# Substitutions in a nanobody against acyl carrier protein

The surface covered by this nanobody was a largely helical face of an acyl carrier protein from Eubacteriales, together with an adjoining acidic loop. It offered a mixture of hydrophobic and charged side chains. All structures and binding outcomes here came from computation, not measurement.

Target sequence: MANGNERLSYKDIEDKFKELMVEYAIVTVPPEEINMDEKIENTFVNSILFIKIVVALETEFQFEFEDEDLNADSYTTLHDIVRYVENKIKSKGTL

Starting nanobody: QVQLQESGGGLVQPGGSLRLSCAASGTTSGLNFVGWYRQAPGKERELVASILDDDDILYAESVEGRFTISRDNVKNTLYLQMNSLKPEDTAMYYCRDWIARSWGQGTQVTVSS

A model of the two together, with the target as the first chain:
Amino acid sequence: MANGNERLSYKDIEDKFKELMVEYAIVTVPPEEINMDEKIENTFVNSILFIKIVVALETEFQFEFEDEDLNADSYTTLHDIVRYVENKIKSKGTL
Amino acid sequence: QVQLQESGGGLVQPGGSLRLSCAASGTTSGLNFVGWYRQAPGKERELVASILDDDDILYAESVEGRFTISRDNVKNTLYLQMNSLKPEDTAMYYCRDWIARSWGQGTQVTVSS
Repeated sequence: MANGNERLSYKDIEDKFKELMVEYAIVTVPPEEINMDEKIENTFVNSILFIKIVVALETEFQFEFEDEDLNADSYTTLHDIVRYVENKIKSKGTL
Repeated sequence: QVQLQESGGGLVQPGGSLRLSCAASGTTSGLNFVGWYRQAPGKERELVASILDDDDILYAESVEGRFTISRDNVKNTLYLQMNSLKPEDTAMYYCRDWIARSWGQGTQVTVSS
């Protein structure tokens, strides 16, 4: 189990995602100014930035992105990344 | 086509130390997003530590303060220094390159009295 017995909500994951985006300099605005409806291509202008958030998320939440999902093109908005993480964490912790 | 080979595993007593190495070959871009995973028998593989392209380092909570990840981009080698080892650290340890989407074959670490 990633963080012991705690259940993480979508909002919990979203808040940490925003913190990581700022912490690792993926964006230059404060967390509260991050628009989660933003299109992926406007935030992740190159694949290096996307891989950076992938590694940060895998470490923080203790899961693995599938290899085919390591492309920014698999996501439409920032919400989609958080949803992916939520689904992976939920499925990992289900049994 | 990047190939990763781990070494340095072994049997050690609780409280002991080991240093793992992961040699990369076939890379033209060096080691940019790399890290260590581990898998204990009957458990899912878990991330232990990672280094980002800007040298920021991330640790799993369970190993923070005890393990140190580092890399040598001249030798294209990733390291994991493991101190204060505990029985729950027993696992097969794998190195990972996220850009190349490559895994090593693993090296066994066994912590037992």

Numbering runs sequentially along each chain, without an antibody scheme. Every substitution was in the binder, and each step was built on and compared with the best design so far.

## Step 1: Asn32Leu

The Asn32Leu variant was predicted to associate with the target more readily than the starting design. In CDR1, asparagine had made no lasting contact, whereas leucine grazed target Ile48. A nonpolar side chain probably suited that neighbor better, though the contact was light. Leu32 was kept.

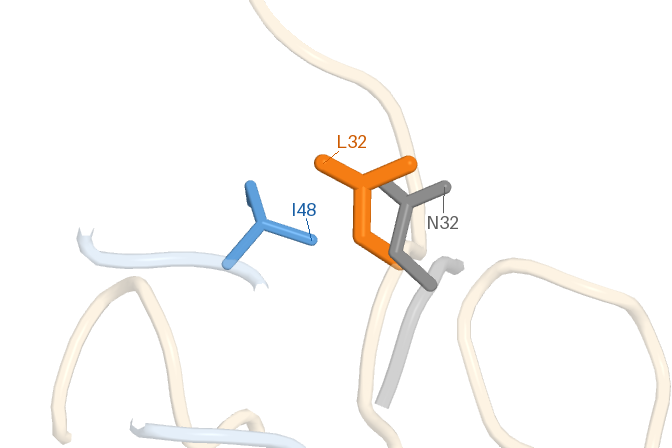
Asn32Leu beside target Ile48, with the old side chain gray, the new one orange and the target residue blue. Dashes in these pictures mark polar contacts in a single prediction; some don't hold up in repeat predictions, and the text doesn't count them.

## Step 2: Trp98Tyr

With Trp98Tyr in place, predicted engagement was worse, and the substitution was dropped. In CDR3, tyrosine retained tryptophan's contacts with target Val55 and Glu58, including the hydrogen bond to Glu58, and added Ile51, Val54 and Leu70. Binder Arg96 gained a salt bridge to target Glu58 and a hydrogen bond to the Phe65 backbone.

Losses elsewhere may have outweighed this: binder Phe33 left target Val55, binder Ile99 left target Ile51, and binder Asp53 lost its salt bridge to target Lys52.

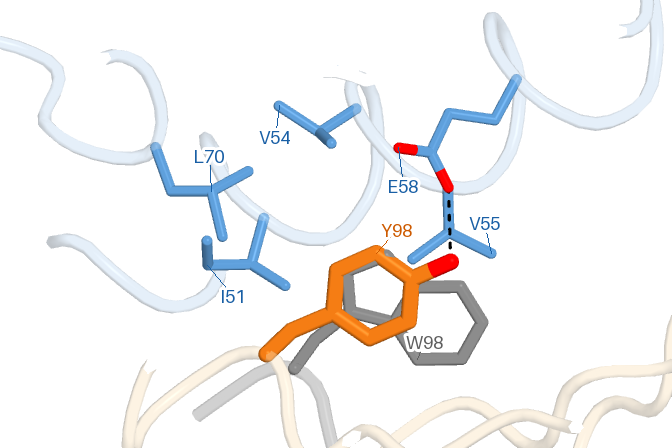
Trp98Tyr with target Ile51, Val54, Val55, Glu58 and Leu70.

## Step 3: Asp56Glu/Ile57Thr/Trp98Tyr/Arg101Gly

Next came Asp56Glu/Ile57Thr/Trp98Tyr/Arg101Gly, which hurt predicted binding. In CDR2, the longer Glu56 rested against target Tyr24, which aspartate had only brushed, while position 57 stayed off the interface. Tyr98 added target Ile51 and Val54, but Gly101 in CDR3 nearly gave up arginine's contacts with target Asp67 and Leu70. Removing that side chain was a plausible cost, though it was not isolated. None of the set was kept.

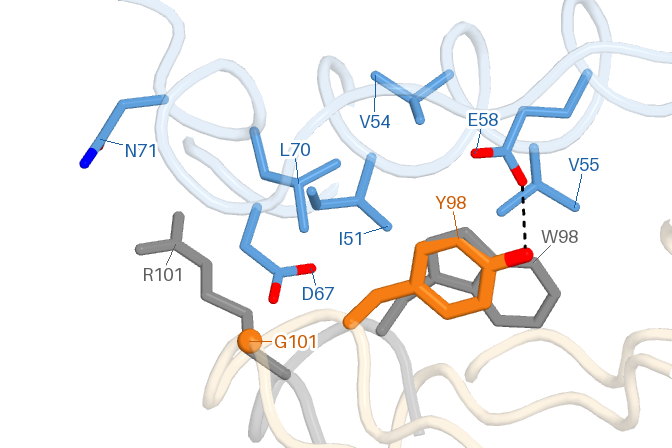
Trp98Tyr/Arg101Gly with target residues including Ile51, Glu58, Asp67 and Leu70.

## Step 4: Val34Ala/Asp56Glu/Trp98Tyr/Arg101Leu

Carrying Val34Ala/Asp56Glu/Trp98Tyr/Arg101Leu, the binder formed a far weaker predicted interaction and was set aside. Position 34 in CDR1 made no steady contact either way, and Glu56 again met target Tyr24. Tyr98 lay against target Ile51 and Val55 but lacked the hydrogen bond to Glu58. Leu101 held target Leu70 and lost Asp67. Poorer pairing with these acidic residues may have contributed.

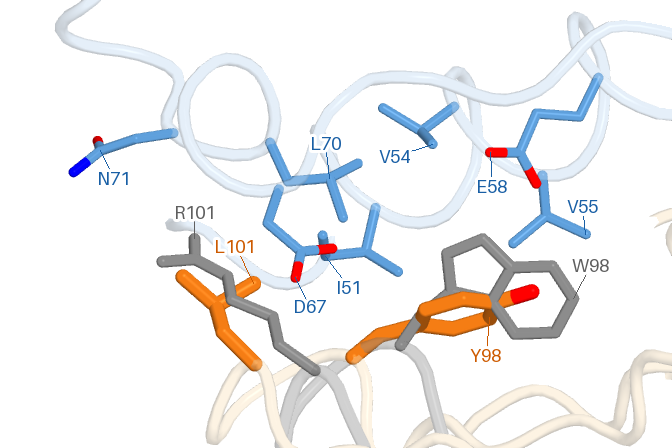
Trp98Tyr/Arg101Leu with target residues including Val55, Glu58, Asp67 and Leu70.

## Step 5: Phe33Ile/Val34Ala

The Phe33Ile/Val34Ala variant was predicted to associate more readily, and both substitutions joined Leu32. In CDR1, phenylalanine had spanned target Ile48, Ile51, Lys52 and Val55, while isoleucine kept only Ile51. Position 34 remained out of contact. Binder Asp53 picked up target Ile48, and binder Leu58 shifted from target Val55 to Ala56. Less bulk may have let the loops settle better, but neither substitution could be credited alone.

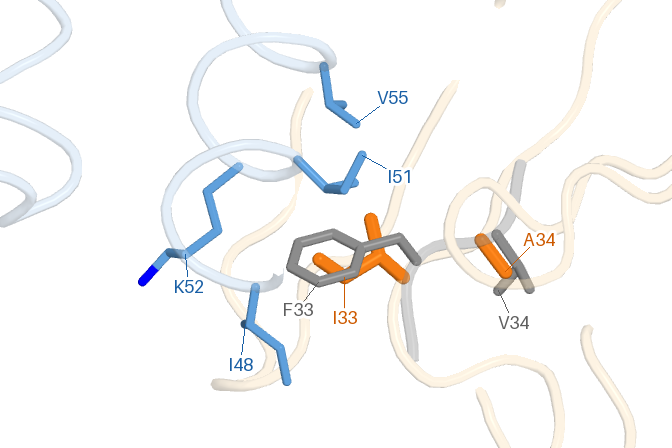
Phe33Ile/Val34Ala with target Ile48, Ile51, Lys52 and Val55.

## Step 6: Asp56Glu/Ile57Thr/Trp98Tyr/Ile99Leu

With Asp56Glu/Ile57Thr/Trp98Tyr/Ile99Leu, modelled engagement improved, and all four were carried forward. Position 56 stayed against target Tyr24, and position 57 still had no partner. Tyr98 added target Val54 and Leu70 while preserving the hydrogen bond to Glu58. Leu99 held target Ile51 and also reached Ser47.

Binder Arg96 gained bonds to target Glu58 and the Phe65 backbone, although hydrogen bonds elsewhere to target Gln62 and Asn71 disappeared. Broader coverage by CDR3 seemingly made the trade worthwhile.

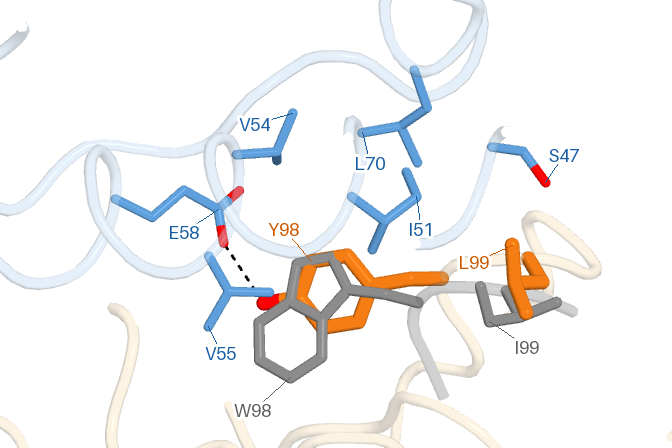
Trp98Tyr/Ile99Leu with target Ser47, Ile51, Val54, Val55, Glu58 and Leu70.

## Step 7: Tyr98Trp

The reversal Tyr98Trp hurt predicted binding, so tyrosine stayed. Tryptophan still hydrogen-bonded to target Glu58 but lost Val54 and Leu70, and binder Arg96 lost its bonds to target Glu58 and Phe65.

This isolated a benefit of tyrosine, opposite to the preference in step 2. The intervening substitutions, perhaps those at binder positions 33 and 99, had apparently changed which ring fitted best.

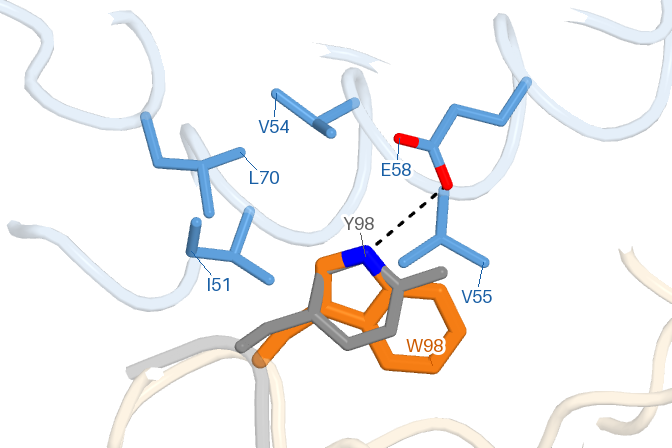
Tyr98Trp with target Ile51, Val54, Val55, Glu58 and Leu70.

## Step 8: Ile33Leu/Ser50Ile

Carrying Ile33Leu/Ser50Ile, the binder had a far weaker computed interaction, and the pair was discarded. Leu33 added target Ile48 to Ile51, and Ile50 in CDR2 pressed against target Val55, which serine had only skimmed. However, binder Leu52 and Leu58 both lost that valine, and framework Leu47 lost target Glu58. The larger residue at position 50 may have crowded out its neighbors.

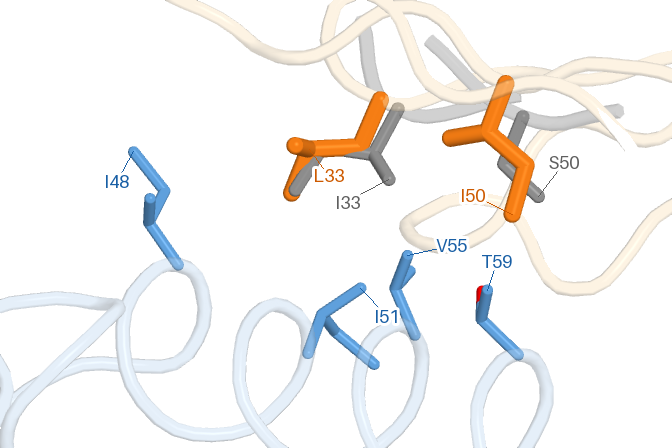
Ile33Leu/Ser50Ile with target Ile48, Ile51, Val55 and Thr59.

## Step 9: Leu52Tyr/Asp53Glu/Tyr98Phe/Leu99Asn

The Leu52Tyr/Asp53Glu/Tyr98Phe/Leu99Asn variant was predicted to associate much less readily and was not kept. In CDR2, Tyr52 added a hydrogen bond to the backbone of target Lys52, and Glu53 preserved the salt bridge to that lysine. Phe98, lacking a hydroxyl, lost the hydrogen bond to target Glu58 and its packing against Glu58 and Leu70. Polar Asn99 scarcely reached target Ser47 and Ile51. The CDR3 losses were a likely cause, though bulk at binder position 52 could also have mattered.

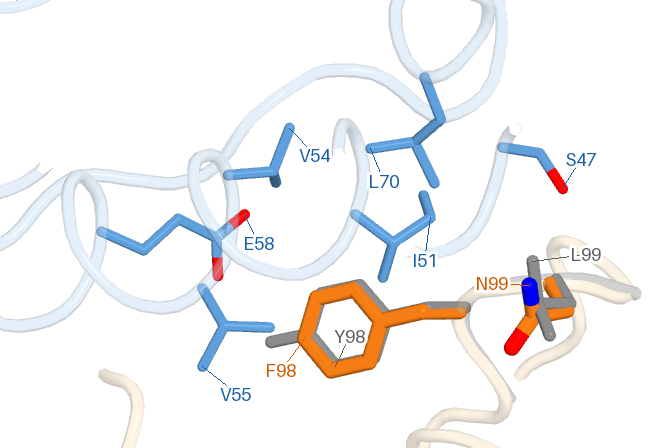
Tyr98Phe/Leu99Asn with target Ser47, Ile51, Val54, Val55, Glu58 and Leu70.

## Step 10: Ile33Tyr

With Ile33Tyr in place, predicted engagement was far worse. Tyrosine reached target Ile48 and Lys52 as well as Ile51, but binder Asp53 lost its salt bridge to that lysine. The bulky, hydroxyl-bearing ring may have disturbed a charge pair worth more than the added packing. Ile33 stayed.

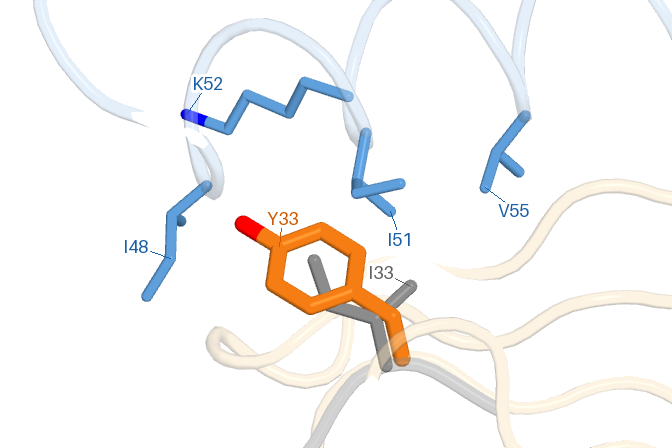
Ile33Tyr with target Ile48, Ile51, Lys52 and Val55.

## Step 11: Leu52Trp

Then came Leu52Trp, which greatly hurt predicted binding. Tryptophan kept leucine's contacts with target Tyr24 and Val55 and added Lys52, while binder Tyr98 no longer nestled against target Glu58. The large ring may have shifted the fit, but these contacts did not fully explain so large a drop. Leucine was retained.

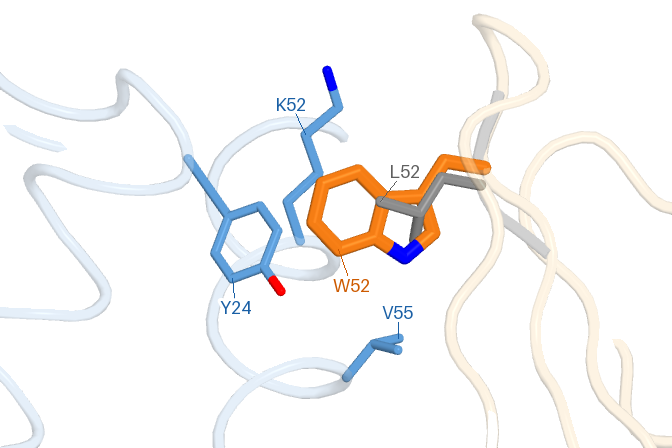
Leu52Trp with target Tyr24, Lys52 and Val55.

## Step 12: Tyr98Met/Arg101Gly

Carrying Tyr98Met/Arg101Gly, the binder formed a much weaker modelled interaction. Methionine held target Ile51 and Val55 but lost Val54, Glu58 and Leu70, and had no hydroxyl to replace tyrosine's hydrogen bond. Glycine left target Asp67 and Leu70 only faintly contacted. Both substitutions probably loosened the hold of CDR3, and neither was kept.

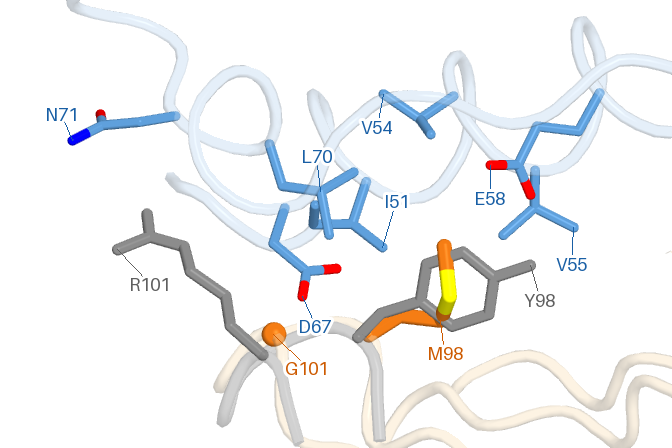
Tyr98Met/Arg101Gly with target residues including Val54, Glu58, Asp67 and Leu70.

## Step 13: Glu56Leu/Arg96Tyr

The Glu56Leu/Arg96Tyr variant was expected to associate far less readily and was dropped. Leu56 still lay against target Tyr24. In CDR3, arginine had formed salt bridges with target Glu58 and Asp67 and a hydrogen bond to the Phe65 backbone, whereas tyrosine merely brushed target Asp67 and Leu70. Binder Tyr98 also lost target Val54 and Glu58. Removing a positive charge between acidic residues was the likelier cause.

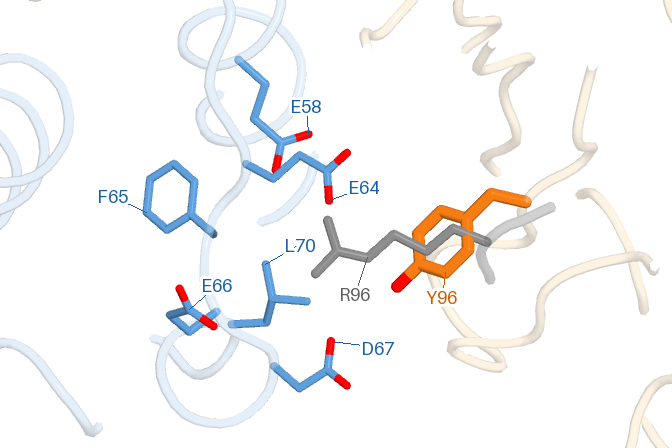
Arg96Tyr with target Glu58, Glu64, Phe65, Glu66, Asp67 and Leu70.

## Step 14: Ser50Tyr/Leu99Ile

With Ser50Tyr/Leu99Ile, computed engagement was far worse, so the pair was set aside. Tyr50 made fuller contact with target Val55 and hydrogen-bonded to Glu58, while Ile99 exchanged target Ser47 for Ile48. Meanwhile, binder Leu47 lost target Glu58 and Thr59, and binder Leu52 lost target Tyr24. As in step 8, enlarging position 50 seemed to displace existing contacts, though it was never changed alone.

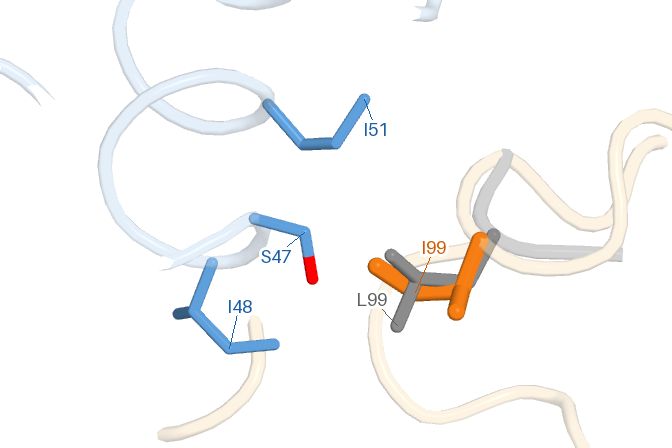
Leu99Ile with target Ser47, Ile48 and Ile51.

## Step 15: Tyr59Trp

Tyr59Trp left predicted binding about the same. Either ring at this CDR2 position made only glancing contact with target Thr59, so there was presumably little to gain or lose. The best design so far kept tyrosine.

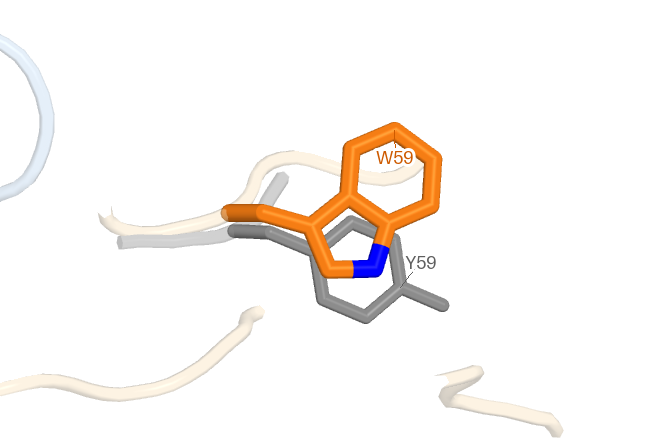
Tyr59Trp, with no target residue near enough to be drawn.

## Step 16: Tyr98Asn

Carrying Tyr98Asn, the binder formed a far weaker predicted interaction. Of tyrosine's partners on the target, asparagine retained only Val55, and binder Arg96 lost its bonds to target Glu58 and Phe65. Asparagine can donate hydrogen bonds, but it was probably too short to reach the glutamate and too polar for the surrounding hydrophobic patch. Tyr98 stayed.

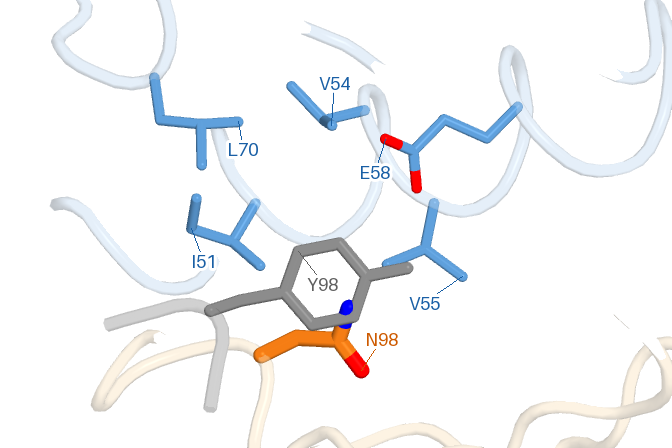
Tyr98Asn with target Ile51, Val54, Val55, Glu58 and Leu70.

## Step 17: Ser29Leu/Ile33Phe/Glu56Asp/Tyr98Trp

The Ser29Leu/Ile33Phe/Glu56Asp/Tyr98Trp variant was predicted to associate less readily and was not kept. Position 29 in CDR1 had no steady partner before or after. Phe33 regained target Ile48, Lys52 and Val55, while Asp56 drew back from target Tyr24. Trp98 lost target Val54 and Leu70, and binder Arg96 again lost target Glu58 and Phe65. New hydrogen bonds to target Thr59, Gln62 and Asn71 apparently did not compensate.

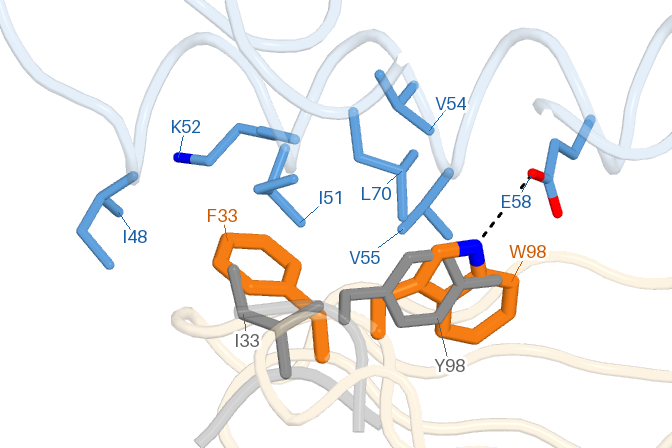
Ile33Phe/Tyr98Trp with target residues including Ile48, Ile51, Val55 and Glu58.

## The resulting design

The overall best was the design from step 6, carrying Asn32Leu/Phe33Ile/Val34Ala/Asp56Glu/Ile57Thr/Trp98Tyr/Ile99Leu. It was predicted to bind far better than the starting nanobody, and its interface was modelled with confidence.

Final sequence: QVQLQESGGGLVQPGGSLRLSCAASGTTSGLLIAGWYRQAPGKERELVASILDDDETLYAESVEGRFTISRDNVKNTLYLQMNSLKPEDTAMYYCRDYLARSWGQGTQVTVSS

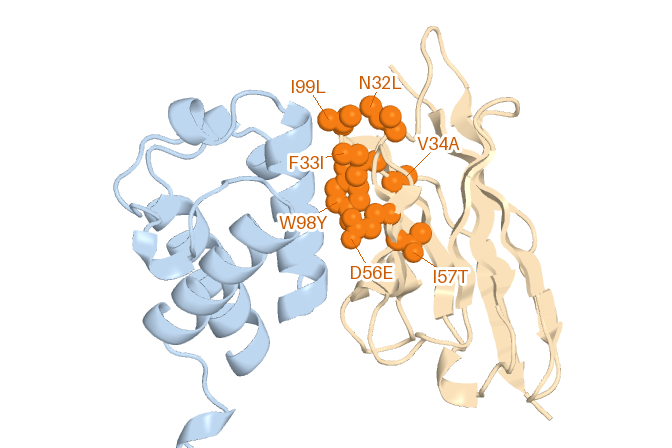
The whole final complex, with the target pale blue, the binder pale orange and side chains that differ from the start as orange spheres.

## What this target wants from a binder

The predictions favored a CDR3 that served both the hydrophobic and the acidic parts of the site. Binder Tyr98 covered target Ile51, Val54, Val55 and Leu70 while hydrogen-bonding to Glu58, and binder Arg96 bridged target Glu58 and Asp67. Tyrosine's advantage over tryptophan depended on the surrounding substitutions.

Around that center, the favored design used medium-sized aliphatic residues, Leu32, Ile33, Leu52 and Leu99, against target Ile48, Ile51, Val55 and Tyr24. Binder Asp53 and Asp54 paired with target Lys52, and binder Arg101 lay over target Asp67 and Leu70. Binder Tyr37, Arg45, Leu47, Leu58 and Trp103 also contributed contacts but were never varied.

The predictions argued against tyrosine at binder position 33, tryptophan at 52 and asparagine at 98. From combined substitutions only, they also disfavored enlarging Ser50, putting phenylalanine or methionine at 98, and replacing Arg96 or Arg101. Overall, they favored compact hydrophobic side chains that left room for the central tyrosine and the charge pairs around it.